# Fitting a minibinder to the ATP synthase epsilon chain

How can a helical protein hold on to a surface made mostly of β-strands? This site on the ATP synthase epsilon chain mixes oily side chains with polar and charged ones, so a binder has to cover the former without leaving the latter cut off from water or a bonding partner.

Target sequence: MAGSTMEVNIVSAARPVWSGTAKSVTIPAYAGGMGILPDHEPVLTVIKEGTVMVVEPDGGKRSFEVTDGFISFDSNKLTVVVEHARSIANAAPDETSMMTVGDGFEGRRQNRQERGRN

Starting minibinder, 87 residues: SELEKLYKAVLRLKSAVDSGKKDISKEIAEFKKRVKEYEKEQGIDGGALQVMADLLEKAYYHGPPEGVRYVLLIIYKEILREVEANQ

Computed backbone of the complex, before any changes:
Amino acid sequence: MAGSTMEVNIVSAARPVWSGTAKSVTIPAYAGGMGILPDHEPVLTVIKEGTVMVVEPDGGKRSFEVTDGFISFDSNKLTVVVEHARSIANAAPDETSMMTVGDGFEGRRQNRQERGRN
Amino acid sequence: SELEKLYKAVLRLKSAVDSGKKDISKEIAEFKKRVKEYEKEQGIDGGALQVMADLLEKAYYHGPPEGVRYVLLIIYKEILREVEANQ
């Protein structure tokens, strides 16, 4: 049986940025990263510029650099509204890229402009 | 046009928020109506502006006051871009 999940919708004012299913999300709340799990109490709060990290049901991770914004969580639906958002580490395979991209990894990006390798 | 009506509605709402008006429920309701009509004109059902308008309303009733101002600023900037693109 699959564990509980939530629906995530990351939206900029101009267009949807990403949507999908998650088993957890970390948001850059005012006091620091805040984790949201399925069936969490309703949340309605401002987020600051930072990283939204989504853990997908299969364990995959997606990260987005976001501007200041606002989030709503209710009934297992998380909506993130920001002025701008950008996916950070898209297309990086975890297992196979550890060696090669890891040298180039340095290919992982720690929420830095240059991905760390430069 | 529906964009002009939407722009007027967001200006009225912004003015009410900026002046510290305590009960802005009517301005929010009118704004939500204009978002819906504008998206209908654009052939959109439940688009980004409607998501944001619903979030603004939730922030008004259940969130901190800072949330209303922040969400409104995002919405206002986008509507202004739309207006400028159509001018």
């Amino acid at each position: 049986m699959a564990g509980s999940t939530m629906e995530v919708n990351i939206v900029s004012a101009a267009r949807p940025v990403w949507s999908g299913t998650a088993k957890s999300v970390t948001i850059p709340a005012y006091a620091g990263g805040m984790g949201i799990l399925p069936d969490h109490e309703p949340v309605l709060t401002v987020i600051k510029e930072g990283t939204v990290m989504v853990v997908e049901p299969d364990g995959g991770k997606r990260s987005f650099e976001v501007t200041d914004g606002f989030i709503s969580f209710d009934s297992n639906k998380l909506t993130v509204v920001v002025e701008h958002a950008r996916s950070i580490a898209n297309a990086a395979p975890d297992e196979t890229s550890m060696m090669t991209v890891g040298d180039g990894f340095e290919g992982r990006r720690q929420n830095r402009q240059e991905r760390g390798r430069n | 046009s529906e964009l002009e009506k939407l722009y007027k509605a967001v200006l009225r709402l912004k003015s009410a928020v900026d002046s510290g008006k305590k009960d802005i429920s009517k301005e929010i309701a009118e704004f939500k109506k204009r978002v819906k009509e504008y998206e209908k004109e654009q052939g959109i059902d439940g688009g980004a502006l409607q998501v944001m308008a619903d979030l603004l309303e939730k922030a008004y009733y259940h969130g901190p006051p800072e949330g209303v101002r922040y969400v409104l600023l995002i919405i206002y900037k986008e509507i202004l871009r739309e207006v400028e693109a159509n001018q």

The binder meets the target with helices 3 and 4. All structures and outcomes here are computed rather than measured, and each ranking reflects how a prediction judges that variant's interface. Every step makes a substitution in the template, the best design so far, and only a variant that ranks better replaces it.

## The target-facing sides of helices 3 and 4

Q: What happens on changing binder methionine 52 to alanine, in helix 3?

A: The variant ranks worse, and the template stays. Met52 rests against the target's Ser12, Ala13 and Val81, whereas the alanine variant has no reliable predicted placement. In this template, the long side chain may supply contact that nothing else makes up for.

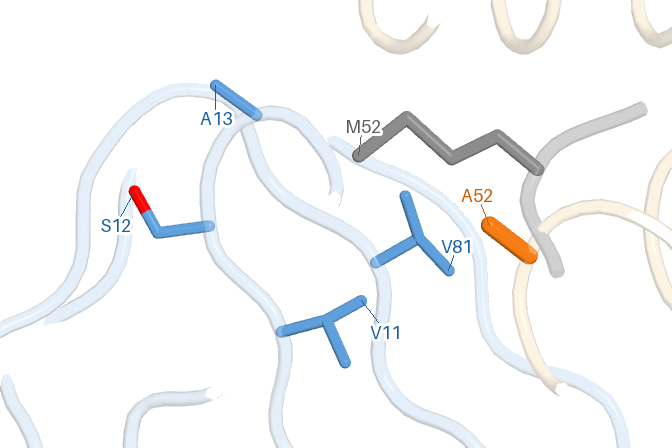
Methionine 52 to alanine, with the old side chain in gray, the new one in orange and target Val11, Ser12, Ala13 and Val81 in blue. Throughout, dashed lines are the polar contacts of just the one model drawn; the discussion ignores those that don't recur across predictions.

Q: How does isoleucine 74 to glycine, in helix 4, fare?

A: It ranks worse. Ile74 lies against target Val82, and with glycine the binder's position becomes uncertain. Glycine removes the side chain and tends to loosen helices, and either effect could be responsible.

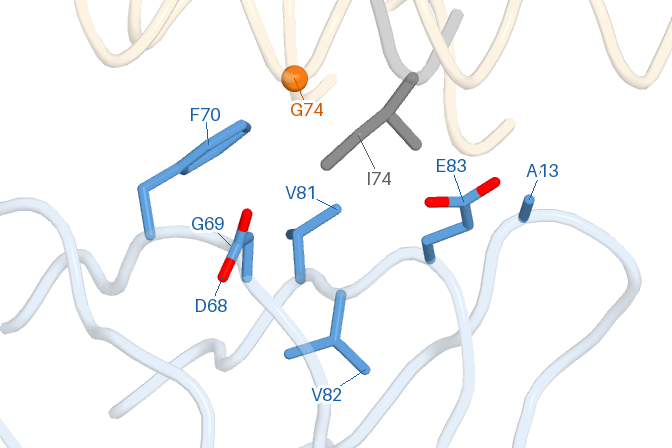
Isoleucine 74 to glycine, near target Val81, Val82 and Glu83.

Q: What about lysine 58 to leucine, in helix 3?

A: This ranks worse too. Lys58 touches target Leu44, which might seem a natural partner for another leucine, yet no dependable complex is predicted. Lysine's combination of a flexible hydrocarbon stem and a charged tip may suit this spot better than a shorter, branched group.

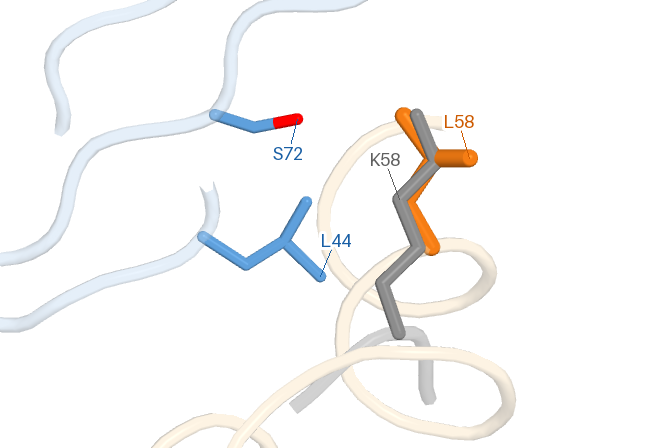
Lysine 58 to leucine, beside target Leu44 and Ser72.

Q: Back in helix 4, what comes of isoleucine 74 to tyrosine?

A: The design ranks worse. The fit of Ile74 against target Val82 gives way to an uncertain arrangement. Since glycine also loses ground, the position seems to need a particular size and shape, which a broad aromatic ring may not match.

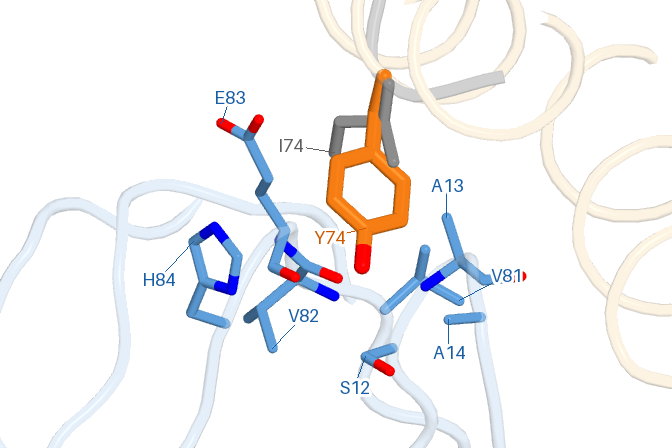
Isoleucine 74 to tyrosine, overlaid on the template's pose near target Ala13, Val82 and Glu83.

Q: Where does leucine 55 to phenylalanine, in helix 3, rank?

A: Worse than the template. Leu55 nestles among target Phe70, Ser72 and Val81, and the variant cannot be placed with confidence. Both side chains are hydrophobic, so the likelier difficulty is the larger, rigid ring.

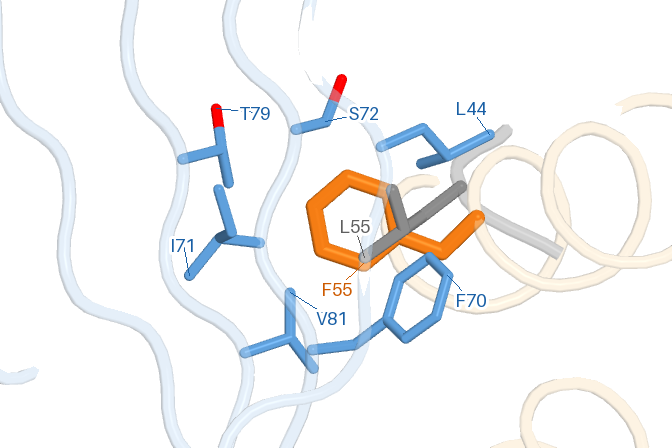
Leucine 55 to phenylalanine, among target Phe70, Ser72 and Val81.

Q: What does alanine 48 to tyrosine do, earlier in helix 3?

A: It ranks about the same and is not kept. Ala48 only grazes target Val11, Ser12 and Ala13, and Tyr48 just brushes Val11, so the ring adds little contact. Binder His62 now meets target Leu44, without an evident net benefit.

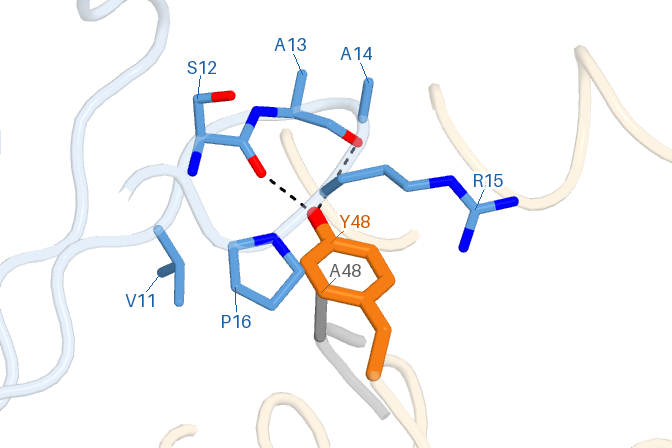
Alanine 48 to tyrosine, by target Val11, Ser12 and Ala13.

Q: And isoleucine 74 to lysine, in helix 4?

A: The variant ranks worse, so Ile74 remains. Its contact with target Val82 is replaced by nothing that can be trusted, as the modelled complex is doubtful. Lysine could in principle pair with the nearby target Glu83, but compact nonpolar packing appears to matter more here.

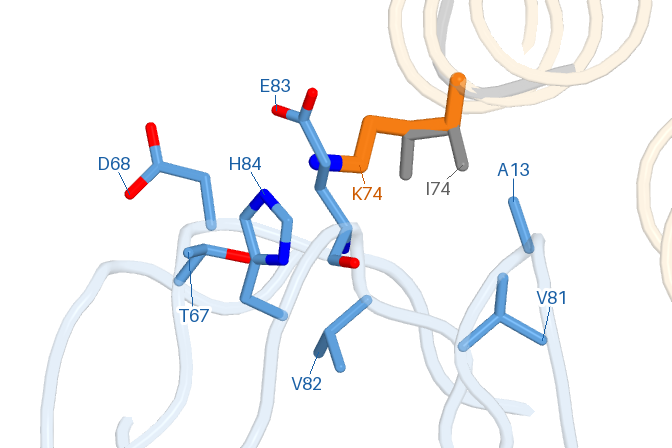
Isoleucine 74 to lysine, superimposed on the template's pose near target Asp68, Val82 and Glu83.

## Around the target's Ala13 loop

Q: What is the effect of leucine 49 to lysine, in helix 3?

A: It ranks far better and becomes the template. Neither Leu49 nor Lys49 keeps a consistent contact with the target, although binder Met52 gains one with target Val11. The contacts do not readily explain so large a gain. One possibility is that replacing an exposed oily group with a charged one favors a better seating of the helix.

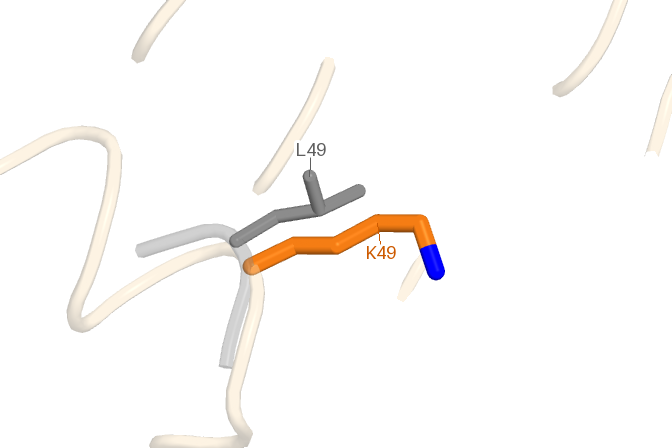
Leucine 49 to lysine, with no target residue near enough to be drawn.

Q: With Lys49 in place, how does isoleucine 74 to tryptophan compare?

A: It ranks far worse. In this template Ile74 fits against target Ala13, Val82 and Glu83, while the tryptophan variant finds no convincing position. The double ring is probably too large for that space, consistent with the preference for isoleucine over glycine, tyrosine and lysine.

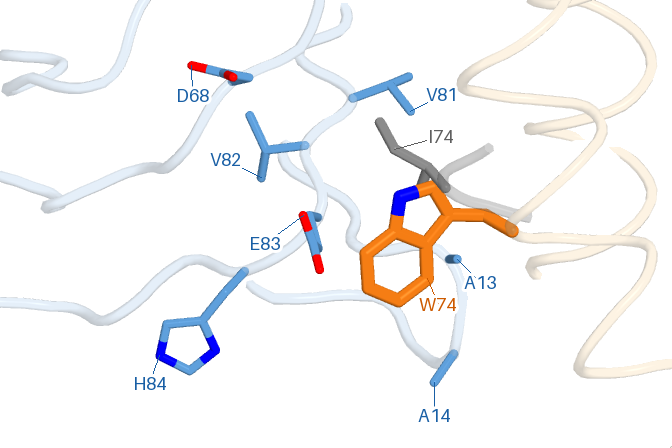
Isoleucine 74 to tryptophan, next to target Ala13, Val82 and Glu83.

Q: What does methionine 52 to alanine do in the Lys49 template?

A: Here it ranks better and is carried forward. Met52 spans target Val11, Ser12, Ala13 and Val81. Ala52 keeps only Val81, but binder Lys49 now forms a hydrogen bond to the backbone of target Ala13. The smaller residue may make room for that bond, which a leucine side chain at 49 could not form. The same substitution ranks worse in the starting design, so its value depends on its neighbor.

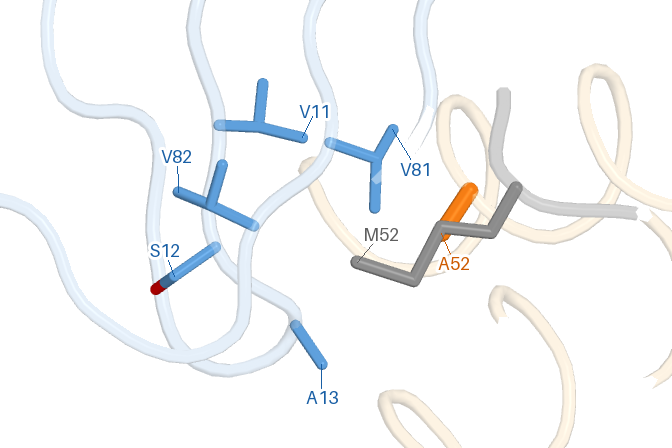
Methionine 52 to alanine, near target Val11, Ala13 and Val81.

Q: How does the design respond to glutamate 78 to leucine, in helix 4?

A: It ranks far worse. Glu78 lies against target Ala13 and Ala14, and with leucine the binding arrangement is unresolved. Those contacts alone do not explain why a hydrophobic residue should lose beside alanines. Glutamate's charged end may suit a partly water-exposed position.

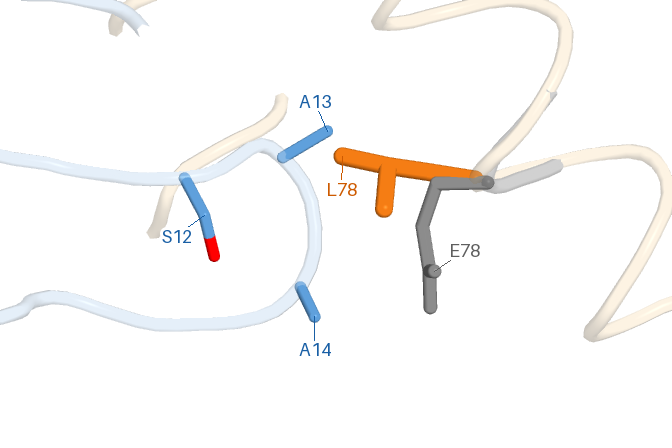
Glutamate 78 to leucine, laid over the template's pose by target Ser12, Ala13 and Ala14.

## The borders of the interface

Q: What follows from tyrosine 61 to lysine, late in helix 3?

A: The result ranks far worse, and Tyr61 stays. Neither residue touches the target consistently, and the contact gained, between binder Tyr70 and target Asp68, does not account for the drop. Tyr61 may instead support the binder's own structure.

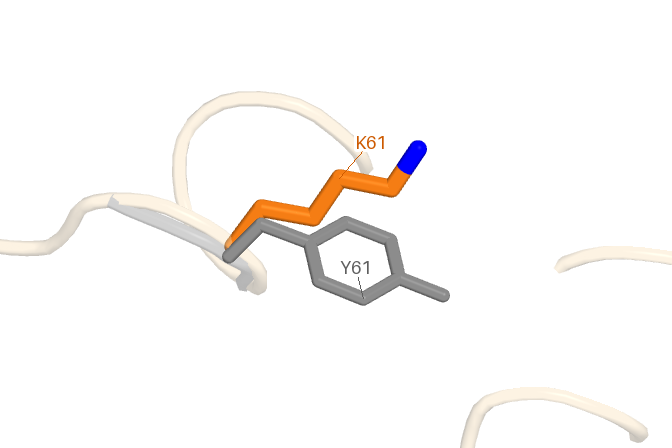
Tyrosine 61 to lysine, with the old binder laid onto the new pose and no target residue close enough to show.

Q: How about lysine 49 to methionine, in helix 3?

A: This step ranks far worse. The hydrogen bond from Lys49 to the backbone of target Ala13 disappears, while binder Met49 and Ala48 both settle against target Ala14. Methionine has similar reach but no amino group to donate a hydrogen bond, and the added packing apparently cannot replace that polar tip.

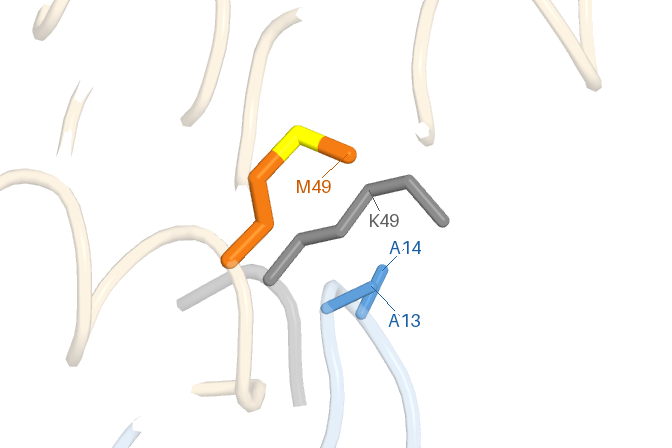
Lysine 49 to methionine, beside target Ala13 and Ala14.

Q: What happens with lysine 77 to asparagine, in helix 4?

A: The variant ranks far worse. Lys77 lies along target Glu83 and forms a salt bridge with it, whereas the asparagine variant has no well-defined placement. Being shorter and neutral, asparagine cannot reproduce the charge pair, a plausible cause of the loss.

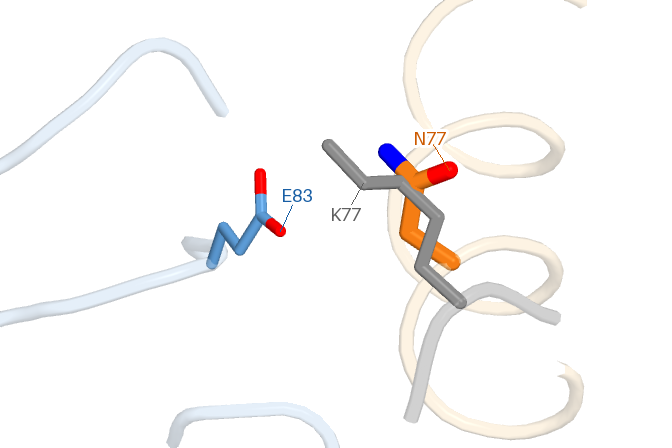
Lysine 77 to asparagine, opposite target Glu83.

Q: What of proline 64 to asparagine, in the loop between helices 3 and 4?

A: It ranks better and joins the template. Pro64 only skims target Leu44, while Asn64 forms a hydrogen bond to that residue's backbone and rests on target Phe70. Binder Lys58 also gains contact with target Ser72, and binder His62 with target Leu44. Unlike proline, asparagine can donate hydrogen bonds, and it may help seat this end of the binder against the strands.

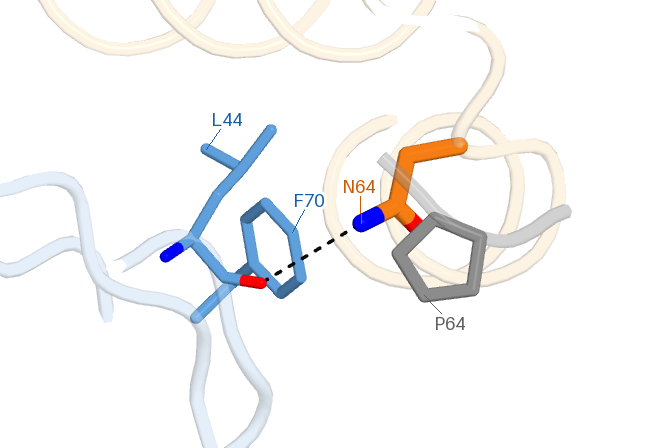
Proline 64 to asparagine, near target Leu44 and Phe70.

Q: How does alanine 48 to lysine, in helix 3, turn out?

A: It ranks far worse. By this stage Ala48 sits against target Val11 and Arg15, and lysine leaves the predicted complex unreliable. Tyrosine is tolerated here in the starting design, so size alone may not be the reason. Repulsion from Arg15, or a closer fit in the present template, could explain it.

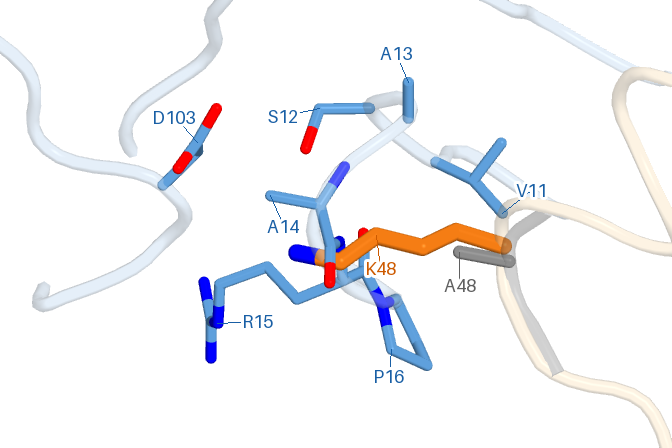
Alanine 48 to lysine, overlaid on the template's pose near target Val11, Arg15 and Pro16.

Q: What does isoleucine 75 to methionine do, in helix 4?

A: The design ranks better, and the substitution is kept. Both side chains make only glancing contact with target Ala13, but binder Lys49 now packs against that residue as well as bonding to its backbone. The benefit may be indirect, with the flexible, unbranched methionine letting nearby groups settle.

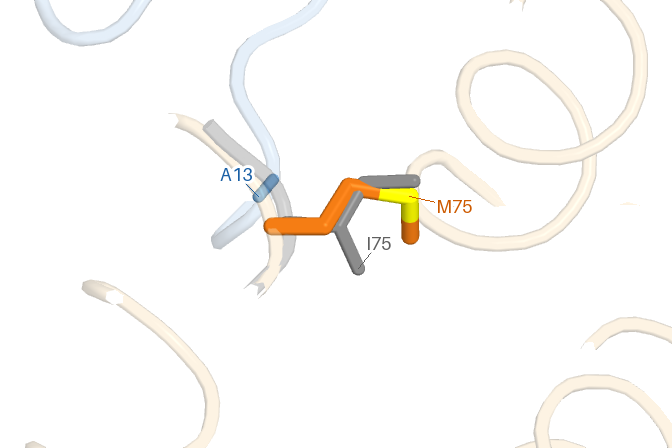
Isoleucine 75 to methionine, by target Ala13.

## The interface as a whole

The best design of the series carries leucine 49 to lysine, methionine 52 to alanine, proline 64 to asparagine and isoleucine 75 to methionine. It ranks far better than the start, and its interface is predicted with confidence.

Final sequence: SELEKLYKAVLRLKSAVDSGKKDISKEIAEFKKRVKEYEKEQGIDGGAKQVAADLLEKAYYHGNPEGVRYVLLIMYKEILREVEANQ

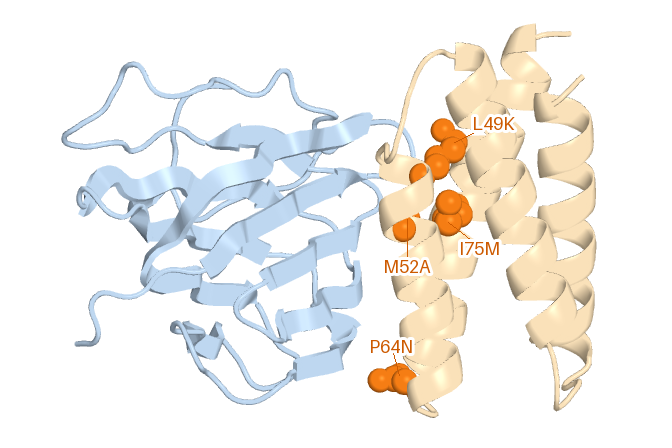
The final complex, with the target in pale blue, the binder in pale orange and the side chains that differ from the start as orange spheres.

The predictions favor a center of medium-sized aliphatic side chains: binder Leu55 on target Phe70, Ser72 and Val81, and binder Ile74 on target Val81, Val82 and Glu83. Binder Ala59 and Val71 also cover target Phe70, and binder Tyr70 lies over target Val46, Asp68 and Gly69, though no step varies these positions.

Around that center, they favor polar groups with definite partners. Binder Lys49 and Asn64 bond to the target backbone at Ala13 and Leu44, while binder Lys77 and Lys58 form salt bridges with target Glu83 and Asp74. Near the target's Ala13 loop, the preferred binder has glutamate at 78, methionine at 75 and, once Lys49 is present, a small alanine at 52.

On the binder, the predictions argue against an aromatic ring at 55 or 74, glycine or lysine at 74, lysine at 48 and a short neutral residue at 77. They also disfavor the hydrophobic alternatives tried at 49, 58 and 78, and they favor keeping Tyr61 over lysine even though it makes no lasting contact with the target.